The target is the replicative DNA helicase from Bacteroides.

Target sequence: MSEIINPQDAELEEIILGSCLIESKAITLIADILRPEAFYNEKNLEIYATLQSMYRNGQKIDIITVKEELARRGKLEFIGGPYTLAHISGV

Starting minibinder: QSLVEKFRKLSRSERWKLAYELWHRFKKNIKFIQKARKKKEEEDEEEDEEDEEEIEEARETQAEILEELVELFLAQRNQ

Predicted complex (target, then binder):
């Protein structure tokens, strides 16, 4: 609880991530202009970094593949498990 | 970048409301595209040129909405 984040700022981060999860071409539009460091929430930063990496490696991006890639990297629990991805995609 | 500067003139609350409206439109538009694609697959038929044009227009709209969302995000960051 070292920093208090305005909840509306966190939701905007989630909106960006959700766009990438539900529309596979979204990442192609933003990967070159939005860096992971732009995200304040470290869990959101990790999700975006994973998305960006998957895109650059030519990997298919959807909720399932991103979940599997986060699990492969040992980060799925860090971001809050599969529920976090489902929540972001529905928001 | 005139759009980012325009968004920075809005209050934080105003930017959030605009982002939420754009996100709502984004979700509706993607659901339209997904539903149309699924219908074609299930019926195993018909490339109606009007239907394909509507899908393409929806994809262009998707890109425009996403671009605005990113610019709102950058304006919110107050670079």

All structures and effects on binding described here come from computational prediction, not laboratory measurement.

## Candidate 1

Swapping binder L to F at position 72 and Q to N at position 76 gives a predicted loss. Q76 hydrogen-bonds to target D9 and packs against D9 and L12, which the shorter asparagine may not reach. The candidate cannot be placed reliably, so its contacts are unknown.

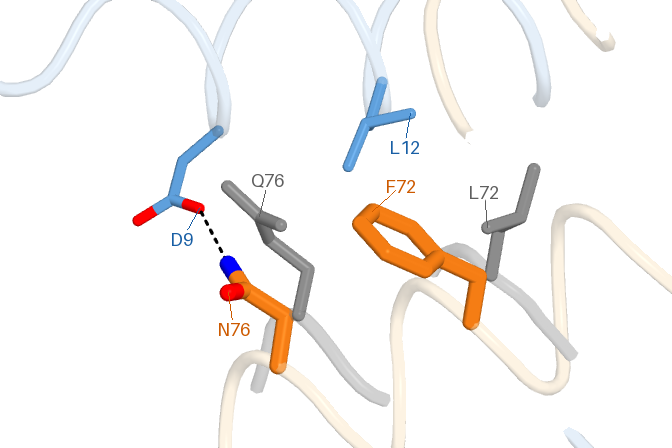
The swaps at 72 and 76, with old side chains gray, new ones orange, and target D9 and L12 blue. Each close-up shows one of several predicted models, with close polar atoms joined by dashes; some don't hold up in repeat predictions, and the text doesn't count them.

## Candidate 2

S to D at position 13, R to M at position 59 and L to M at position 74 leave predicted binding about unchanged. D13 gains a hydrogen bond to target Q8 and M74 packs against target L34, without evident benefit. The starting design remains the running best.

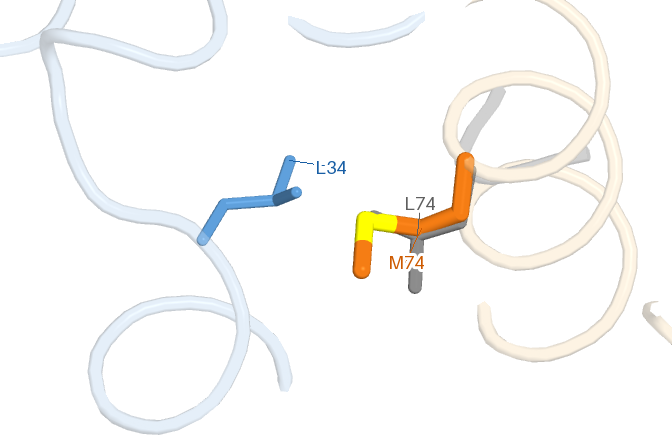
L to M at position 74, beside target L34.

## Candidate 3

With R to L at position 12 and A to I at position 63, the binder is predicted to bind more weakly. Its placement is uncertain, but leucine cannot keep R12's salt bridge to target D9, a plausible cost.

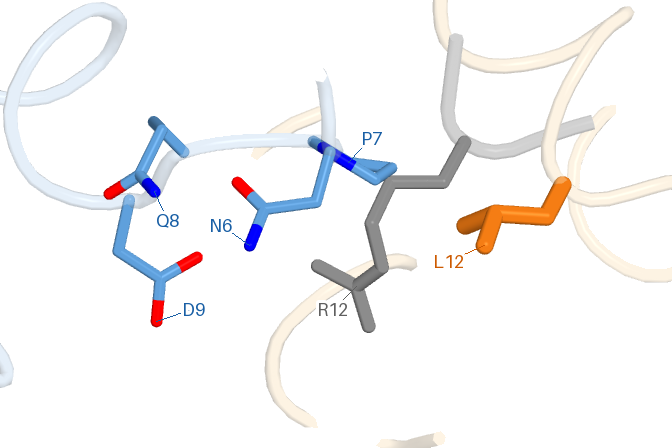
R to L at position 12, near target Q8 and D9.

## Candidate 4

Combining F to M at position 26, V to I at position 70 and F to R at position 73 is inferior by the score. No dependable complex emerges. F73 sits in a largely hydrophobic pocket of target L12, E13, I16, L34, A38 and F39, which probably suits charged arginine poorly.

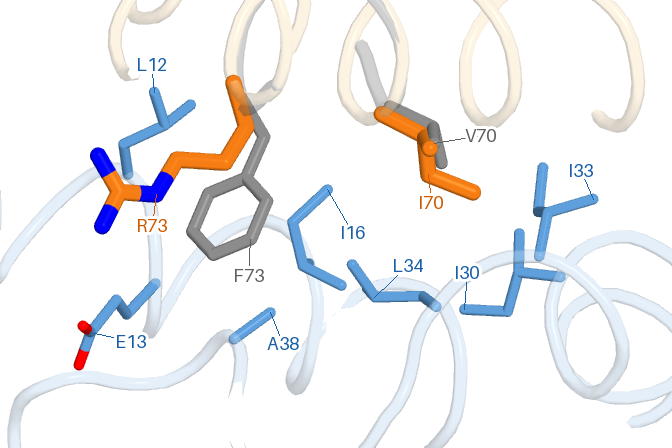
The swaps at 70 and 73, overlaid on the earlier pose, with target L12, I16, I30, I33 and L34.

## Candidate 5

Y to R at position 20 and W to N at position 23 bring a large predicted gain. Y20 has no stable contact, whereas R20 packs against target E11 and forms a salt bridge with it. N23 gives up much of tryptophan's packing but keeps target I15 and the hydrogen bond to the V91 backbone. The charge pair is the likelier cause, though neither swap is isolated. Both enter the running best.

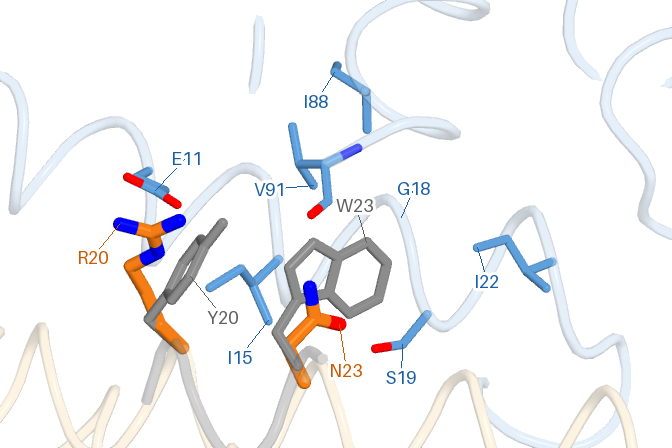
The swaps at 20 and 23, with target E11, I15, S19, I22 and V91.

## Candidate 6

R to K at position 12, R to H at position 20 and F to D at position 73 produce a large predicted loss. No trustworthy pose results. The salt bridges to target D9 and E11 are at risk, and aspartate is probably unwelcome in the hydrophobic pocket beside target E13.

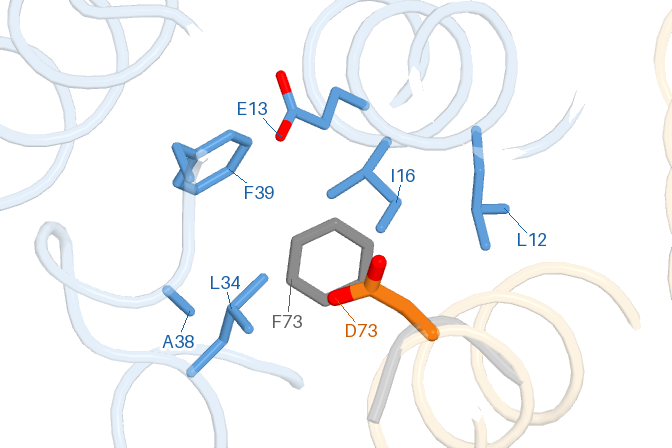
F to D at position 73, among target L12, E13, I16 and L34.

## Candidate 7

After R to N at position 59 and L to M at position 72, the design is inferior by the score. N59 removes a like charge near target K25, and M72, like leucine, only grazes target L12. Binder Q76 loses its packing on that residue, but the contacts explain little else.

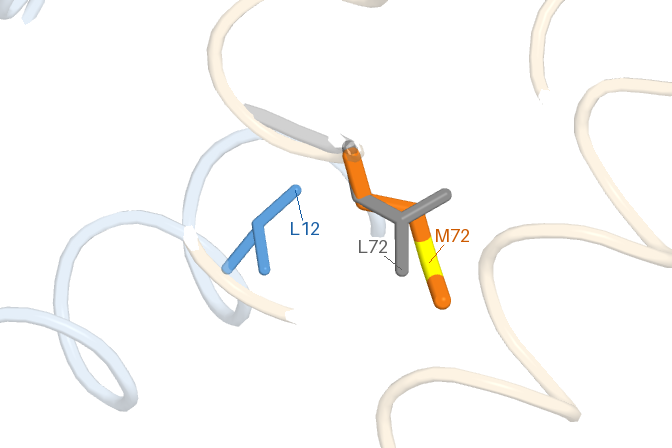
L to M at position 72, beside target L12.

## Candidate 8

The candidate with F to Y at position 26, L to A at position 72 and F to M at position 73 is predicted to bind much more weakly. Its docking is unresolved. Losing the ring at 73 may loosen the pocket, though the other swaps could contribute.

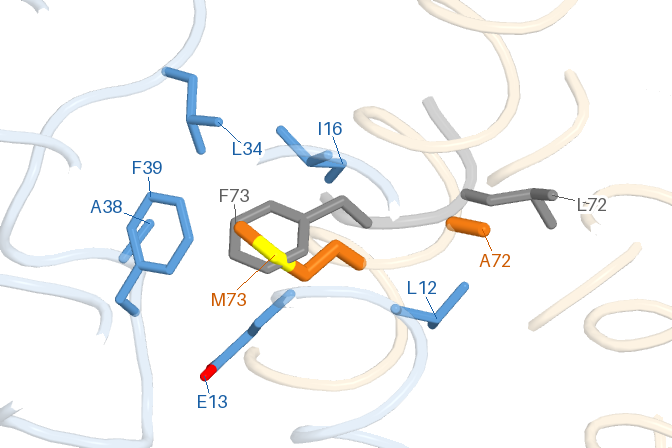
The swaps at 72 and 73, with target L12, I16, L34 and F39.

## Candidate 9

R to N at position 20 and R to Q at position 59 amount to a predicted loss. N20 loses the salt bridge to target E11 and merely brushes target I15. That apparently outweighs any relief from removing the positive charge near target K25.

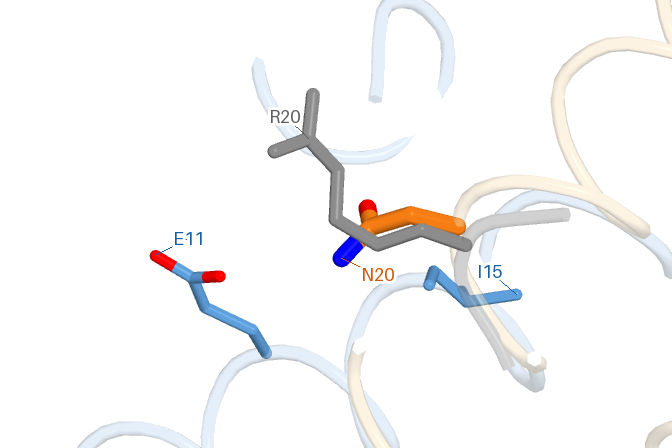
R to N at position 20, with target E11 and I15.

## Candidate 10

With F to Y at position 26 and L to I at position 72, the binder is predicted to bind more tightly. Y26 still packs against target S19, adds a hydrogen bond to its backbone, and trades target E23 for I22. I72 stays at the fringe of target L12. Elsewhere, binder L66 regains target I30, and binder R77 hydrogen-bonds to the target E37 backbone. Tyrosine's hydroxyl plausibly helps, and both swaps are carried forward.

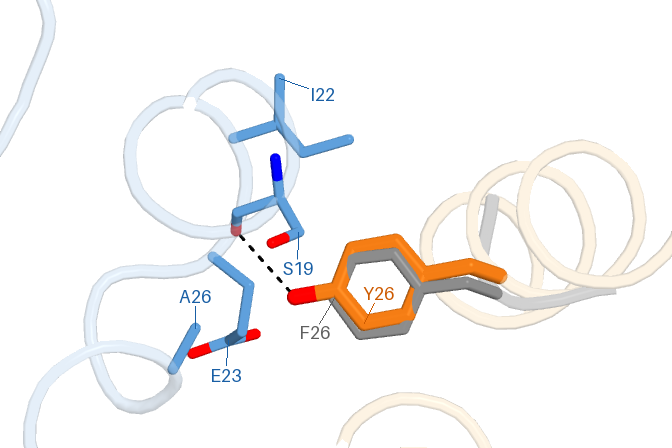
F to Y at position 26, with target S19, I22, E23 and A26.

## Candidate 11

Pairing L to I at position 69 with Q to R at position 76 is inferior by the score. I69 retains target I15, while R76 leaves target L12 and forms a salt bridge with E13. Binder Y26 and R77 lose their hydrogen bonds to the target backbone, which may cost more than the new contacts supply.

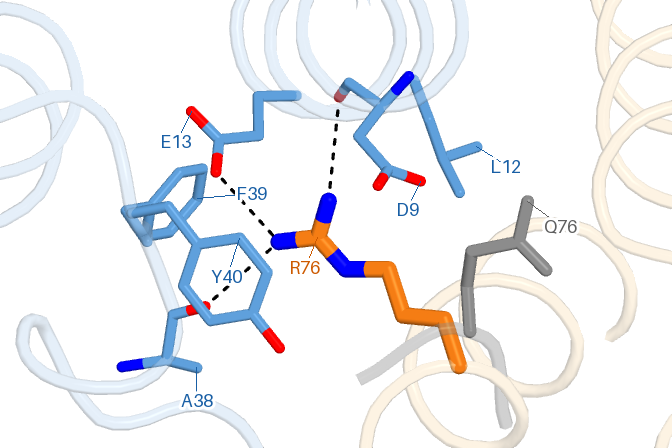
Q to R at position 76, with target L12, E13, A38 and Y40.

## Candidate 12

W to Y at position 16, K to H at position 27 and F to M at position 73 yield a predicted loss. Y16 preserves the hydrogen bond to target E11, but H27 loses target I22 and G90, and M73 no longer reaches target I16. Either shortfall could matter.

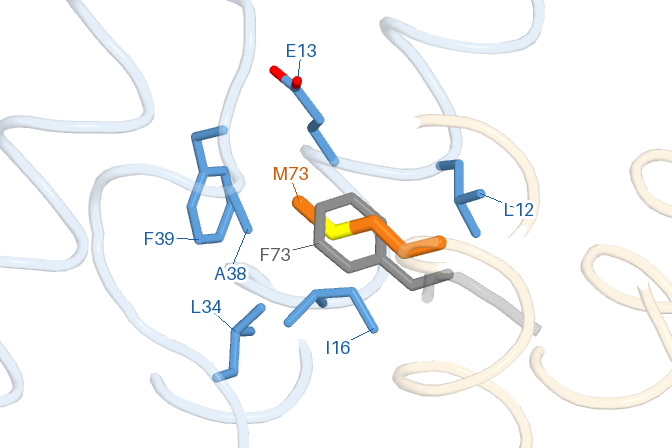
F to M at position 73, among target L12, I16, L34 and F39.

## Candidate 13

Given I to M at position 30 and F to Y at position 73, the design is predicted to bind more weakly. M30 lets go of target I22. Y73 hydrogen-bonds to target E13 and the A38 backbone but loses F39. Binder W16 and Y26 also lose hydrogen bonds, suggesting a disturbed fit.

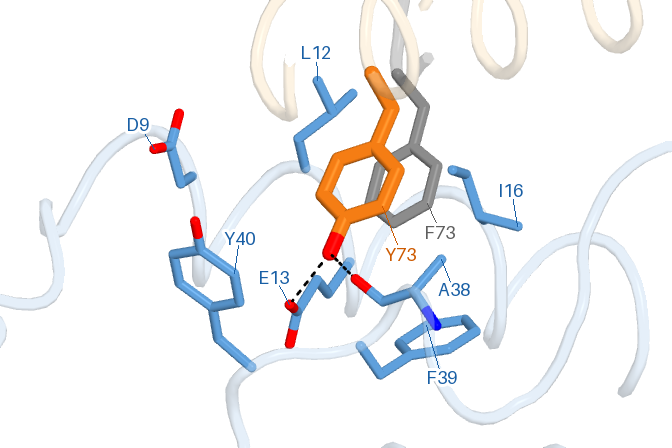
F to Y at position 73, with target E13, A38 and F39.

## Candidate 14

R to L at position 59 and Q to K at position 76 make the candidate inferior by the score. L59 finds no lasting contact, and K76 adds a salt bridge to target D9. Binder Y26 again loses its hydrogen bond to target S19, possibly outweighing that addition.

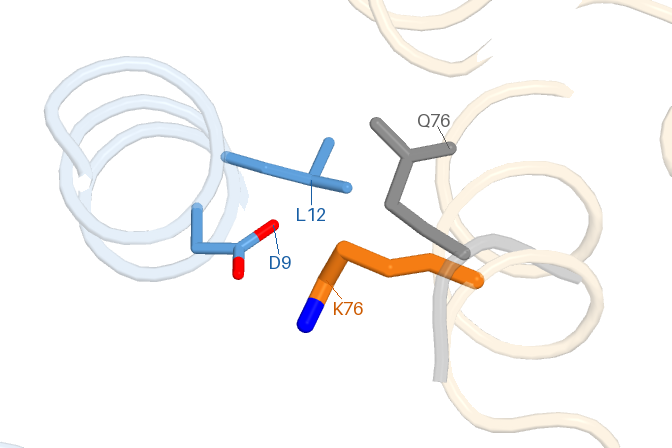
Q to K at position 76, with target D9 and L12.

## Candidate 15

L to Q at position 69 and Q to M at position 76 cause a large predicted loss. Their packing against target I15 and L12, respectively, fades to glancing contact, and binder N23 and K27 lose hydrogen bonds to the target's C-terminal backbone. Polar glutamine is probably a poor partner for target I15.

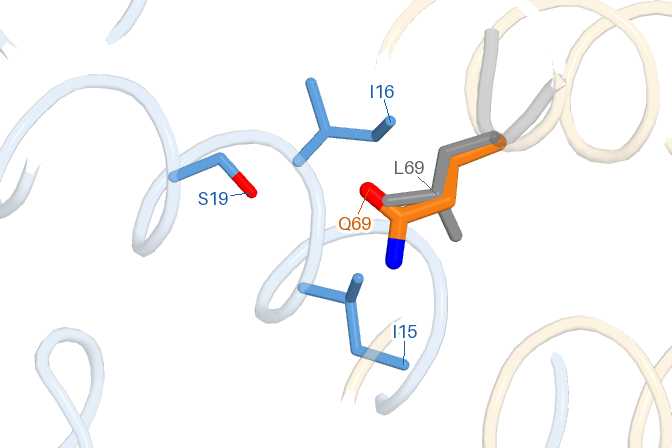
L to Q at position 69, with target I15, I16 and S19.

## Candidate 16

Swapping S to E at position 13 and F to W at position 73 is a predicted loss. Position 13 still just skims target Q8. W73 loses target A38 and F39, and binder Y26 and L74 shed contacts too, so the larger ring may fit poorly.

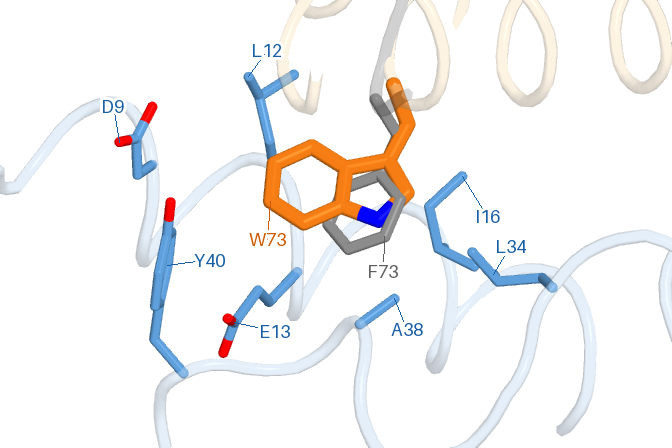
F to W at position 73, with target L12, I16, L34 and A38.

## Candidate 17

With K to F at position 27 and R to I at position 77, the binder is predicted to bind far more weakly. No credible pose is found. K27 hydrogen-bonds to the target backbone at G90 and V91, as R77 does at E37 and A38. Nonpolar side chains cannot do this, which likely contributes.

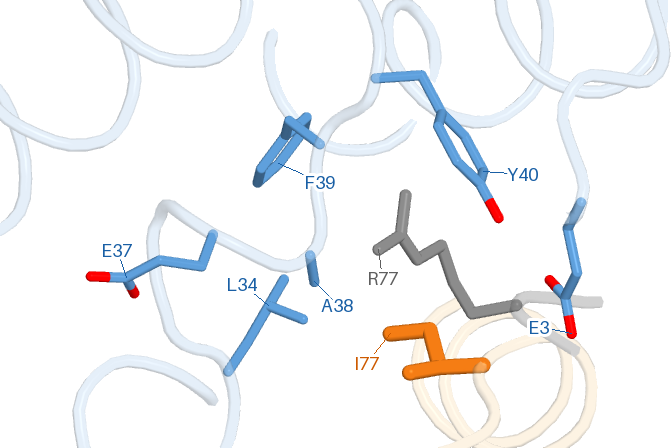
R to I at position 77, with target E37, A38 and Y40.

## Candidate 18

The combination of N to Y at position 23, I to V at position 30 and R to E at position 59 is superior by the score. Y23 trades a backbone hydrogen bond for broad packing across target I15, G18, S19, I22 and V91. Position 30 shifts from target I22 to E23. E59 turns the like-charge approach to target K25 into a salt bridge. Aromatic packing and charge pairing may both help, and all three swaps are kept.

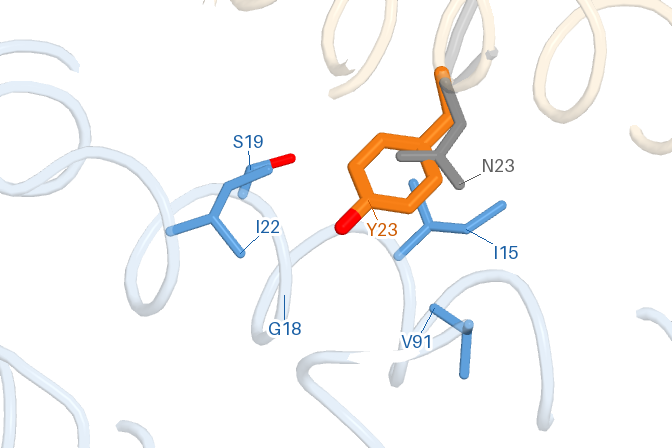
N to Y at position 23, with target I15, G18, S19, I22 and V91.

## What the predictions favor

Candidate 18 is the overall best, carrying its own swaps on top of those from candidates 5 and 10. Its interface is confidently modelled, and it is predicted to bind far more tightly than the start.

Final sequence: QSLVEKFRKLSRSERWKLARELYHRYKKNVKFIQKARKKKEEEDEEEDEEDEEEIEEAEETQAEILEELVEIFLAQRNQ

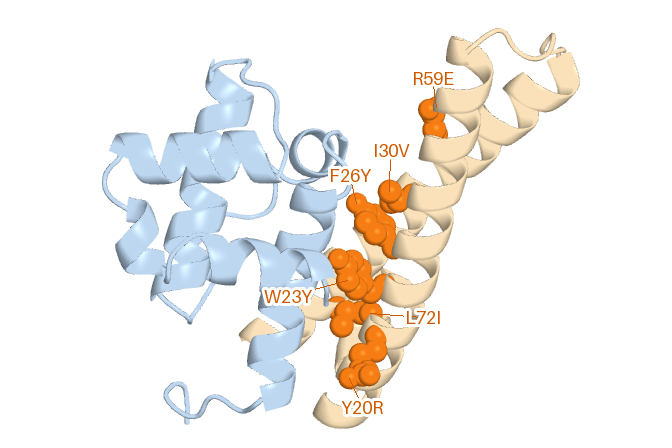
The final complex, with the target pale blue, the binder pale orange, and side chains that differ from the start as orange spheres.

The predictions favor a hydrophobic center on binder helix 3: F73 in the pocket around target I16 and L34, L69 against target I15, and L66 and V70 against target I30. On helix 2, they favor aromatic W16, Y23 and Y26, the last also hydrogen-bonding to the target S19 backbone.

Around this center, they favor complementary charges, with binder R12, R20 and E59 opposite target D9, E11 and K25, respectively. Binder K27 and R77 donate hydrogen bonds to the target backbone, and Q76 to target D9.

Every candidate replacing F73 or Q76 fares worse, although always alongside other swaps. The predictions therefore argue against changing those residues, making position 69 polar, making 27 and 77 both nonpolar, or adding a salt bridge at the expense of backbone hydrogen bonds.